Q: What is the target, and where does the binder sit?

A: It is UPF0305 protein BZ135_04375 from an unclassified Methanosphaera, or possibly one domain of it. The site is mostly helical, mixing hydrophobic and charged side chains.

Q: Here is the target sequence: MTEVYHGISLNDLKNLLKREVKEITIRDLYDLSFYFLEEQKYLPGEYKKEYGETVLDVMIHRFTSLKNDKRSYDGTLCDNDVENVNELLKYNNNVPTYILNIIVIYATYFLKEPVHPPGTAFPGHVSIYYDGKDYFCPIKKNHINNEKSVCKYCIAKILEESKENVKN

And the starting 67-residue minibinder: MRRRRRRRISDAVFERRYREMREIVEENPDNIPIRLLFRIFVVAGEDDDFTEEDAEFLFEKLEKFAR

A model of the two together, with the target as the first chain:
């Protein structure tokens, strides 16, 4: 069972994540990719192709970026973030979900990016809004209580109703 | 003791499979599974642990979606 201690350095956390992805086989990566294709079944047909390609391409890039990440990161993970990371690492009995969780940890604490990148095509011509400081996600409020969703761990904040129409 | 590792795919075999897959991708430009499998193949080819068996698995899956 993989767990993270309070006070862990970001470099040690990165190296832990790199060790976890080293165990991922080609079959595991294939299974994860098709897990994402299944998740898009709720989207209108015209958005299915664009959303699937965007999200899956970003996921594969993040996986590759983590495997090849040689950067040094200053500082340690704060206590609340340790708890969030440990929650994501506990769910390890479903390999596609575990790989997704590792990629989410990397995007959140190292890349500082939302789970869905800016430019992701959402129905209704809405997107991630960035106000110069924070990201705001138009779909997070619909997924925050979904056990299958990682939206609760995403750095993007819930987009207020008045802000949902700012970016067109 | 390390588990016995599979042998890394040779450059020549990798380049041949790359070309074969690229042709299928170009013939099916709007097929998301095919484009995704090709991307996985390219990324996986950068790993020291990528074997001929891995390449064959990806190629077989890609061909399945091309039919």
């Amino acid at each position: 069972m993989t767990e993270v201690y309070h006070g862990i350095s970001l470099n040690d956390l990165k190296n832990l994540l790199k060790r976890e992805v080293k165990e991922i086989t080609i079959r595991d990566l294939y299974d994860l990719s098709f897990y994402f294709l299944e998740e898009q079944k709720y989207l209108p047909g015209e958005y299915k192709k664009e959303y699937g390609e965007t999200v899956l391409d970003v996921m594969i890039h993040r996986f590759t970026s983590l495997k090849n990440d040689k950067r040094s990161y200053d500082g340690t993970l704060c206590d609340n973030d340790v708890e969030n990371v440990n929650e994501l690492l506990k769910y390890n009995n479903n390999v596609p979900t575990y790989i997704l969780n590792i990629i989410v940890i990397y995007a959140t604490y190292f890349l500082k990016e939302p789970v869905h990148p800016p430019g992701t095509a959402f129905p209704g011509h809405v997107s991630i809004y960035y106000d110069g400081k924070d990201y705001f996600c138009p779909i997070k409020k619909n997924h925050i209580n979904n056990e299958k969703s990682v939206c609760k761990y995403c750095i993007a904040k819930i987009l207020e109703e008045s802000k949902e129409n700012v970016k067109n | 003791m390390r588990r016995r590792r599979r042998r890394r795919i040779s450059d020549a075999v990798f380049e041949r499979r790359y070309r074969e897959m690229r042709e299928i991708v170009e013939e099916n430009p709007d097929n998301i599974p095919i484009r995704l499998l090709f991307r996985i193949f390219v990324v996986a080819g950068e790993d020291d642990d990528f074997t001929e068996e891995d390449a064959e698995f990806l190629f077989e899956k890609l061909e399945k979606f091309a039919r």

What are the comparisons based on?

A: Every complex is a computed model, and every binding outcome is predicted rather than measured. Each variant makes swaps in the best binder so far, the parent sequence.

Q: Binder R3 sits in a loop without steady target contact. What does R3W do?

A: It ranks far worse and is dropped. The binder cannot be placed reliably, so contacts offer no explanation.

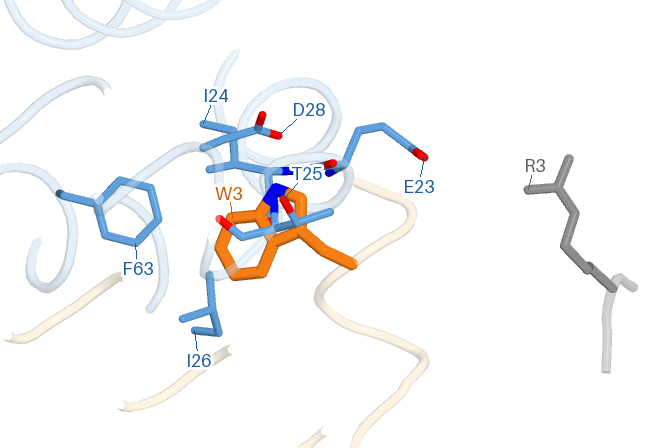
R3W overlaid on the parent pose near target I24, T25 and F63, with the old side chain gray, the new orange and target residues blue. Throughout, dashed lines are the polar contacts of just the one model drawn; the text goes by what most predictions agree on, which may be fewer bonds.

Q: What about R3W with I32Q, R35Y and V43I? In helix 2, I32 touches target K49, R35 pairs with target E53, and V43 meets target I60 and T64.

A: Predicted affinity is higher, making this the parent sequence. Q32 touches target L37 and hydrogen-bonds to the K48 backbone, Y35 rests on target E53, and I43 spans target D57, I60 and H61. W3 has no steady partner, so the helix swaps probably supply the gain, though none is isolated.

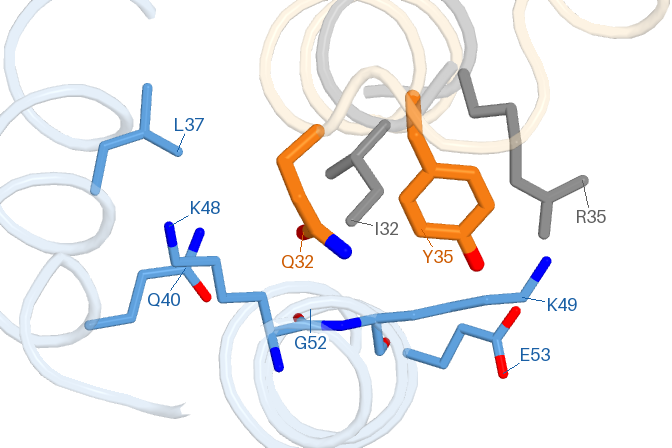
I32Q and R35Y near target L37, K48 and E53.

Q: Loop residue D49 pairs with target K67. In helix 3, D54, F57 and L58 surround target I26, with F57 also reaching target R27 and Y30. How do D49T, D54E, F57L and L58E fare?

A: They underperform badly in silico and are discarded. No dependable pose emerges; losing a ring and adding charge beside target I26 may disrupt a hydrophobic cluster.

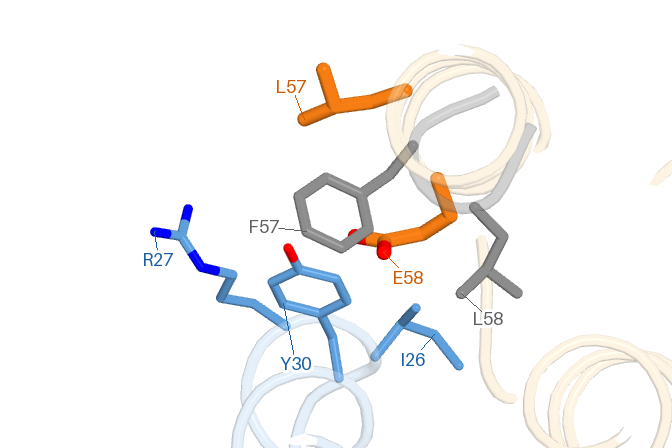
F57L and L58E overlaid on the parent pose beside target I26, R27 and Y30.

Q: And P33A, A44E, E52A and K61M? P33 contacts target L37, A44 grazes target I26, L29 and T64, E52 has no steady partner, and K61 lies against target Y30.

A: The variant ranks worse, so the parent stays. E44 bonds with target T64 and K67 but also sits among target I26, L29 and F63, where burying a charge may cost more than those bonds repay.

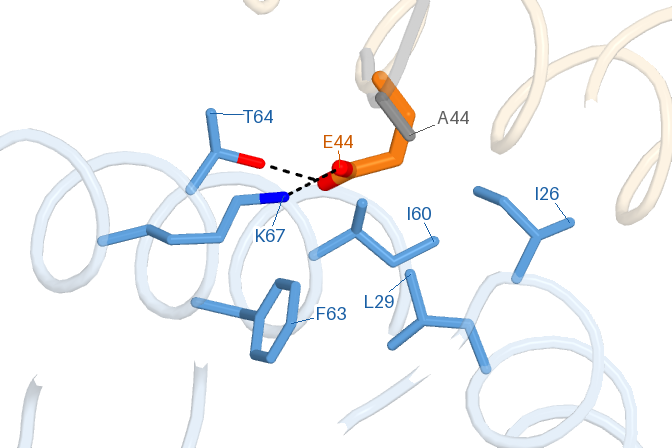
A44E among target I26, L29, F63, T64 and K67.

Q: M1 makes no lasting contact, while L36 touches target L37 and L56. What comes of M1R with L36M?

A: The pair is predicted to stabilize the complex and is carried forward. M36 keeps both contacts and adds target S33. Since R1 finds no partner, flexible methionine seems the likelier contributor.

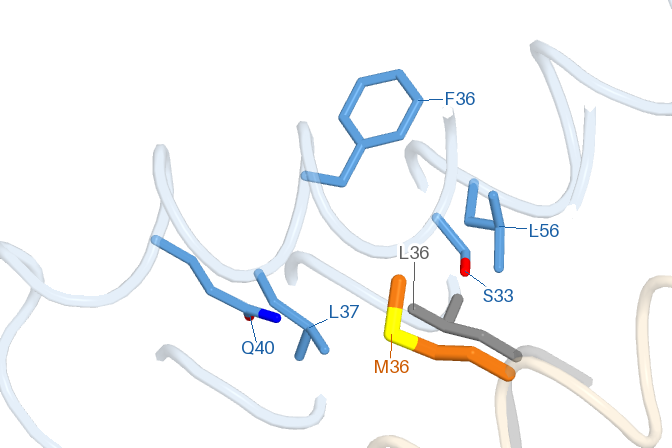
L36M beside target S33, L37 and L56.

Q: How about P33D, R39N, I40Y and F57H? P33 skims target L37, R39 pairs with target D57, I40 meets target L29, and F57 covers target I26, R27 and Y30.

A: Predicted affinity is far lower, and the parent stands. The pose is uncertain, but removing a salt bridge while making hydrophobic positions more polar could be responsible.

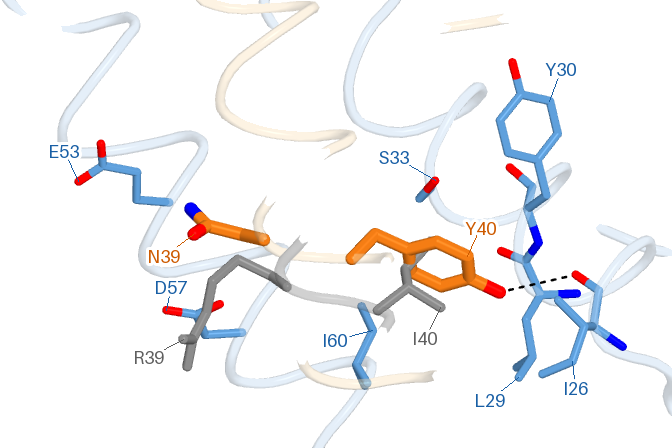
I40Y and R39N near target L29, S33 and D57.

Q: Take A44L, D54L, F57V and K61M. A44 lightly brushes target I26, L29, I60 and T64; the others line the target's I26, R27 and Y30 patch.

A: This set ranks far worse and is left behind. L44 engages target L29 and I60, but V57 retains only target I26, and binder I40 and F50 lose contacts. The missing aromatic ring is one plausible cause.

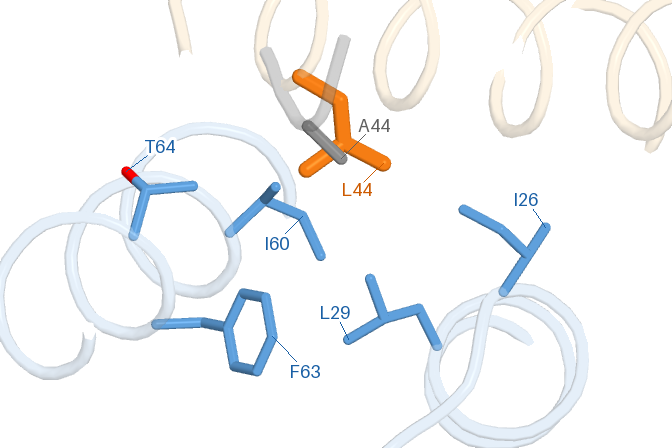
A44L among target I26, L29 and I60.

Q: What if that same loosely fitting alanine changes alone, as A44M?

A: It outperforms the parent in silico and replaces it. M44 nestles against target I26, L29, I60, F63 and T64. A long, flexible, nonpolar chain apparently fills space that alanine leaves empty.

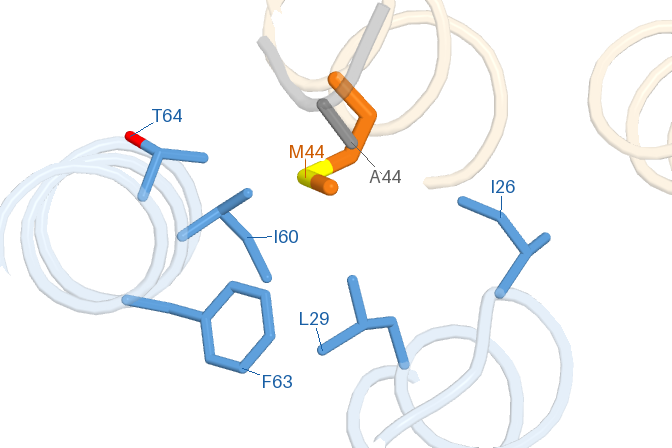
A44M among target I26, L29, I60, F63 and T64.

Q: Q32 now hydrogen-bonds to target Q40 and the K48 backbone. Y35 touches target E53, I43 target D57, I60 and H61, and F57 the patch around target Y30. What do Q32H, Y35R, I43M and F57K give?

A: Much lower predicted affinity, so none is kept. Without a trustworthy pose the cause is unclear, though F57 is again among the residues replaced.

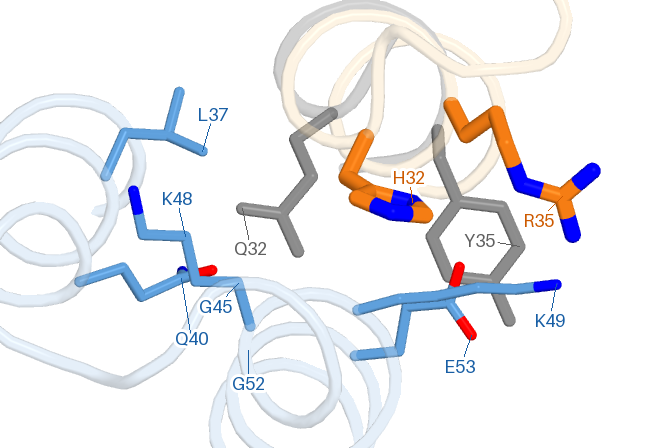
Q32H and Y35R near target Q40, K48 and E53.

Q: The binder's own L37 leans on target Y30. What happens with L37E?

A: It ranks about the same, and leucine stays. E37 still touches target Y30 and hydrogen-bonds to target S33, while binder Q32 loses its backbone bond. These changes may cancel.

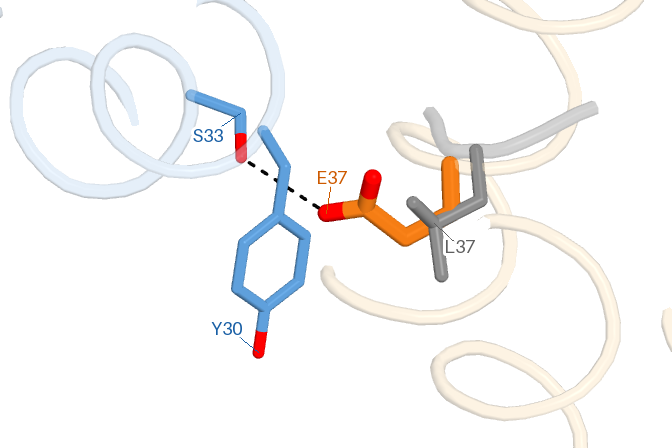
L37E beside target Y30 and S33.

Q: And L37I, I43D, D47T and D54Q? L37 meets target Y30, I43 target D57, I60 and H61, loop residue D47 target K67 and N68, and D54 target I26.

A: They are predicted to destabilize the complex greatly and are not adopted. D43 touches target I60 and bonds to the H61 backbone, but probably brings negative charge near target D57. T47 also forfeits the salt bridge to target K67. Either could hurt.

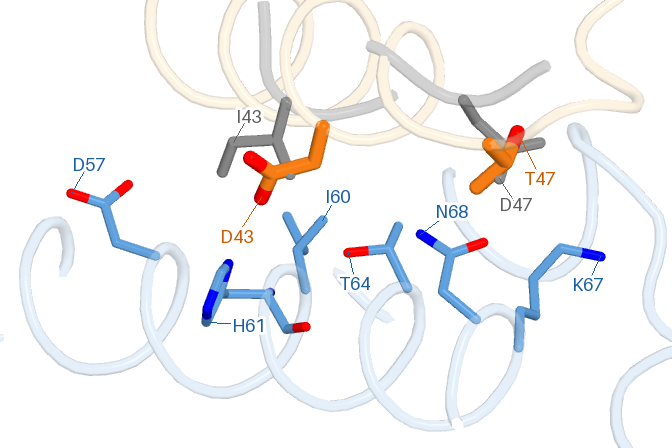
I43D and D47T near target D57, I60, H61 and K67.

Q: M36 sits against target S33, L37 and L56, and loop residue F50 against target I26. How does M36R with F50L compare?

A: It ranks far worse, leaving the parent in place. R36 bonds to the target's S33 backbone but loses target L37, L50 has no steady contact, and binder Q32 changes partners. Charge may suit position 36 poorly, although the swaps cannot be separated.

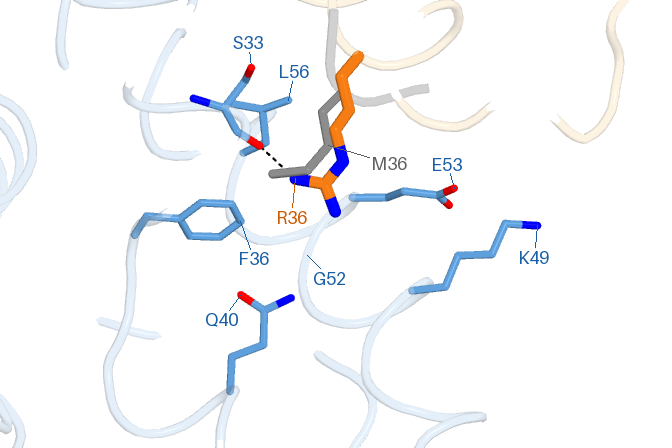
M36R near target S33, E53 and L56.

Q: K61 touches target Y30, close to the similarly charged target R27. What does K61M do alone?

A: Predicted affinity is essentially unchanged, so lysine remains. M61 keeps the contact with target Y30, suggesting the charge repulsion matters little.

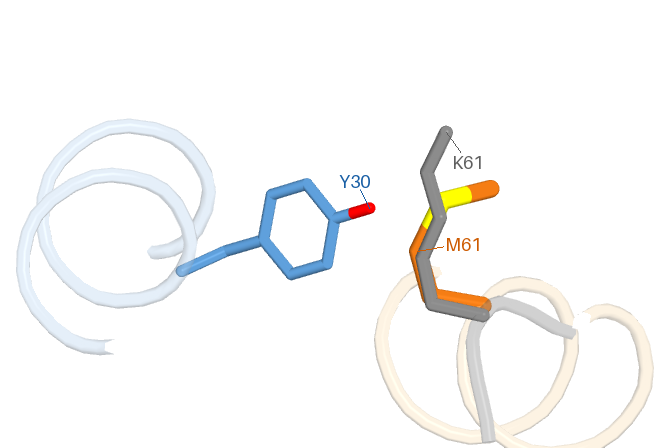
K61M beside target Y30.

Q: What about M36Q, L37Q, I43F and D54Y? Their parent residues touch target L56, Y30, I60 and I26, respectively, among others.

A: The variant underperforms heavily in silico and is set aside. It has no convincing placement; added polarity at 36 and 37, or crowding by the new rings, might be why.

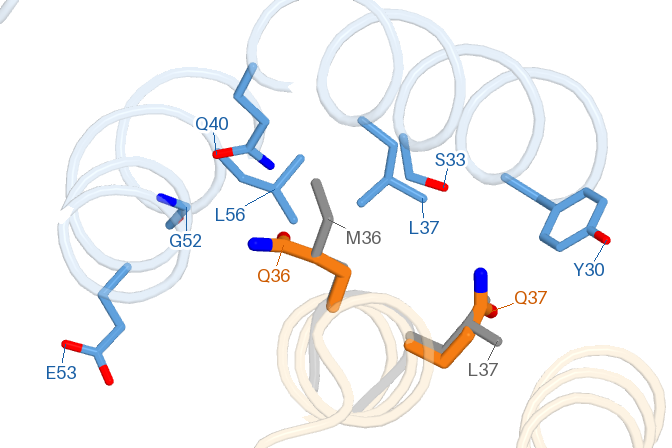
M36Q and L37Q overlaid on the parent pose near target Y30, S33 and L56.

Q: I40, within helix 2, contacts target L29. How does I40P fare?

A: Predicted affinity is far lower, and isoleucine is retained. P40 touches target I60 instead, and binder Q32, D47 and F65 lose contacts. Proline lacks a backbone hydrogen-bond donor and probably distorts the helix.

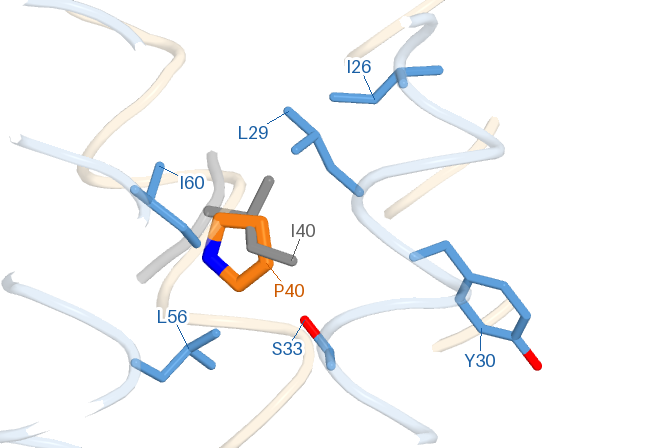
I40P near target L29, L56 and I60.

Q: M44 reaches target I26, L29, I60, F63 and T64. And M44H?

A: It ranks far worse, so methionine stays. H44 keeps only target I26 and L29. A rigid, polar ring seems unable to fill this largely hydrophobic pocket.

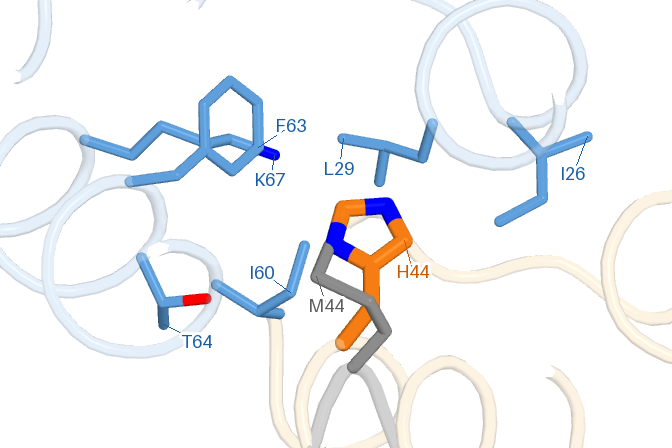
M44H among target I26, L29, I60 and F63.

Q: Consider R5G, Y35R, D48P and K64E. Of the old residues, only Y35 has a steady partner, target E53.

A: Together they are predicted to stabilize the complex, giving a new parent sequence. R35 lies along target E53 and forms a salt bridge with it, while P48, in a loop, meets target N68. Either may help; G5 and E64 make no steady contact.

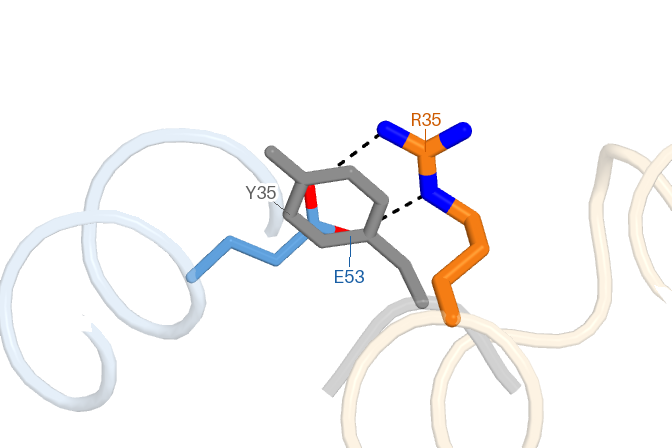
Y35R beside target E53.

Q: R39 pairs with target D57, D47 bonds to target T64, K67 and N68, P48 touches target N68, and L58 target I26. What follows from R39T, D47I, P48R and L58I?

A: Predicted affinity is lower, and the parent holds. T39, I47 and I58 still touch the target, but R48 does not. Losing the salt bridges and hydrogen bonds at 39 and 47 is a likely cost.

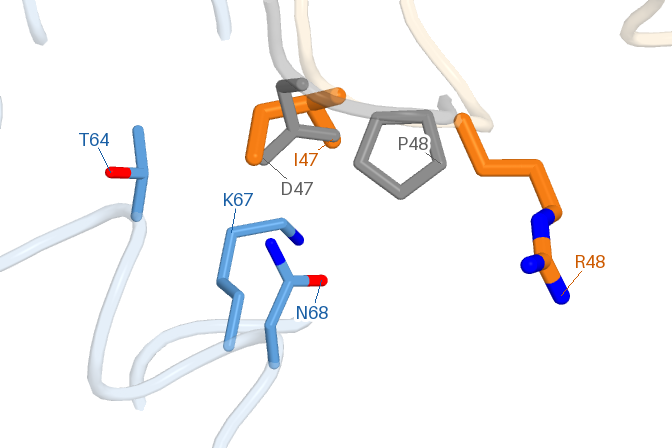
D47I and P48R near target T64, K67 and N68.

Q: Which design ranks best overall?

A: The one carrying M1R, R3W, R5G, I32Q, L36M, V43I, A44M, D48P and K64E, with arginine restored at 35. It ranks far better than the start, and its interface is confidently predicted: RRWRGRRRISDAVFERRYREMREIVEENPDNQPIRMLFRIFVIMGEDPDFTEEDAEFLFEKLEEFAR

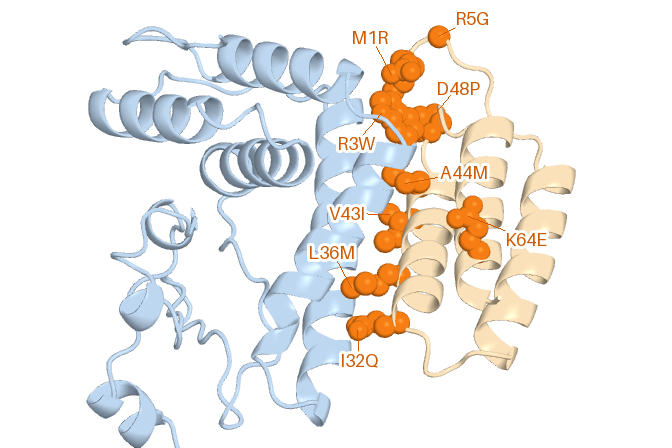
The final complex, with the target pale blue, the binder pale orange and side chains that differ from the start as orange spheres.

Q: What does this target want from a binder?

A: The predictions favor a hydrophobic center on helix 2. The clearest evidence is for flexible M44, in the pocket of target I26, L29, I60 and F63, accompanied by binder M36, I40 and I43. On helix 3, aromatic F57 covers target I26, R27 and Y30; every variant replacing it ranks far worse, though always with other swaps. W3 also contacts the target in the final model, around I24 and F63, but its benefit is unproven.

Around that center, they favor matched polar partners: binder Q32 with target Q40, binder R35 and R39 with target E53 and D57, and binder D47 and D49 with target K67. Binder positions 37 and 61 tolerate glutamate and methionine, respectively. The predictions argue against proline at 40 and histidine at 44 and, less directly, against charge at 36, 43 or 44 and giving up the surrounding salt bridges.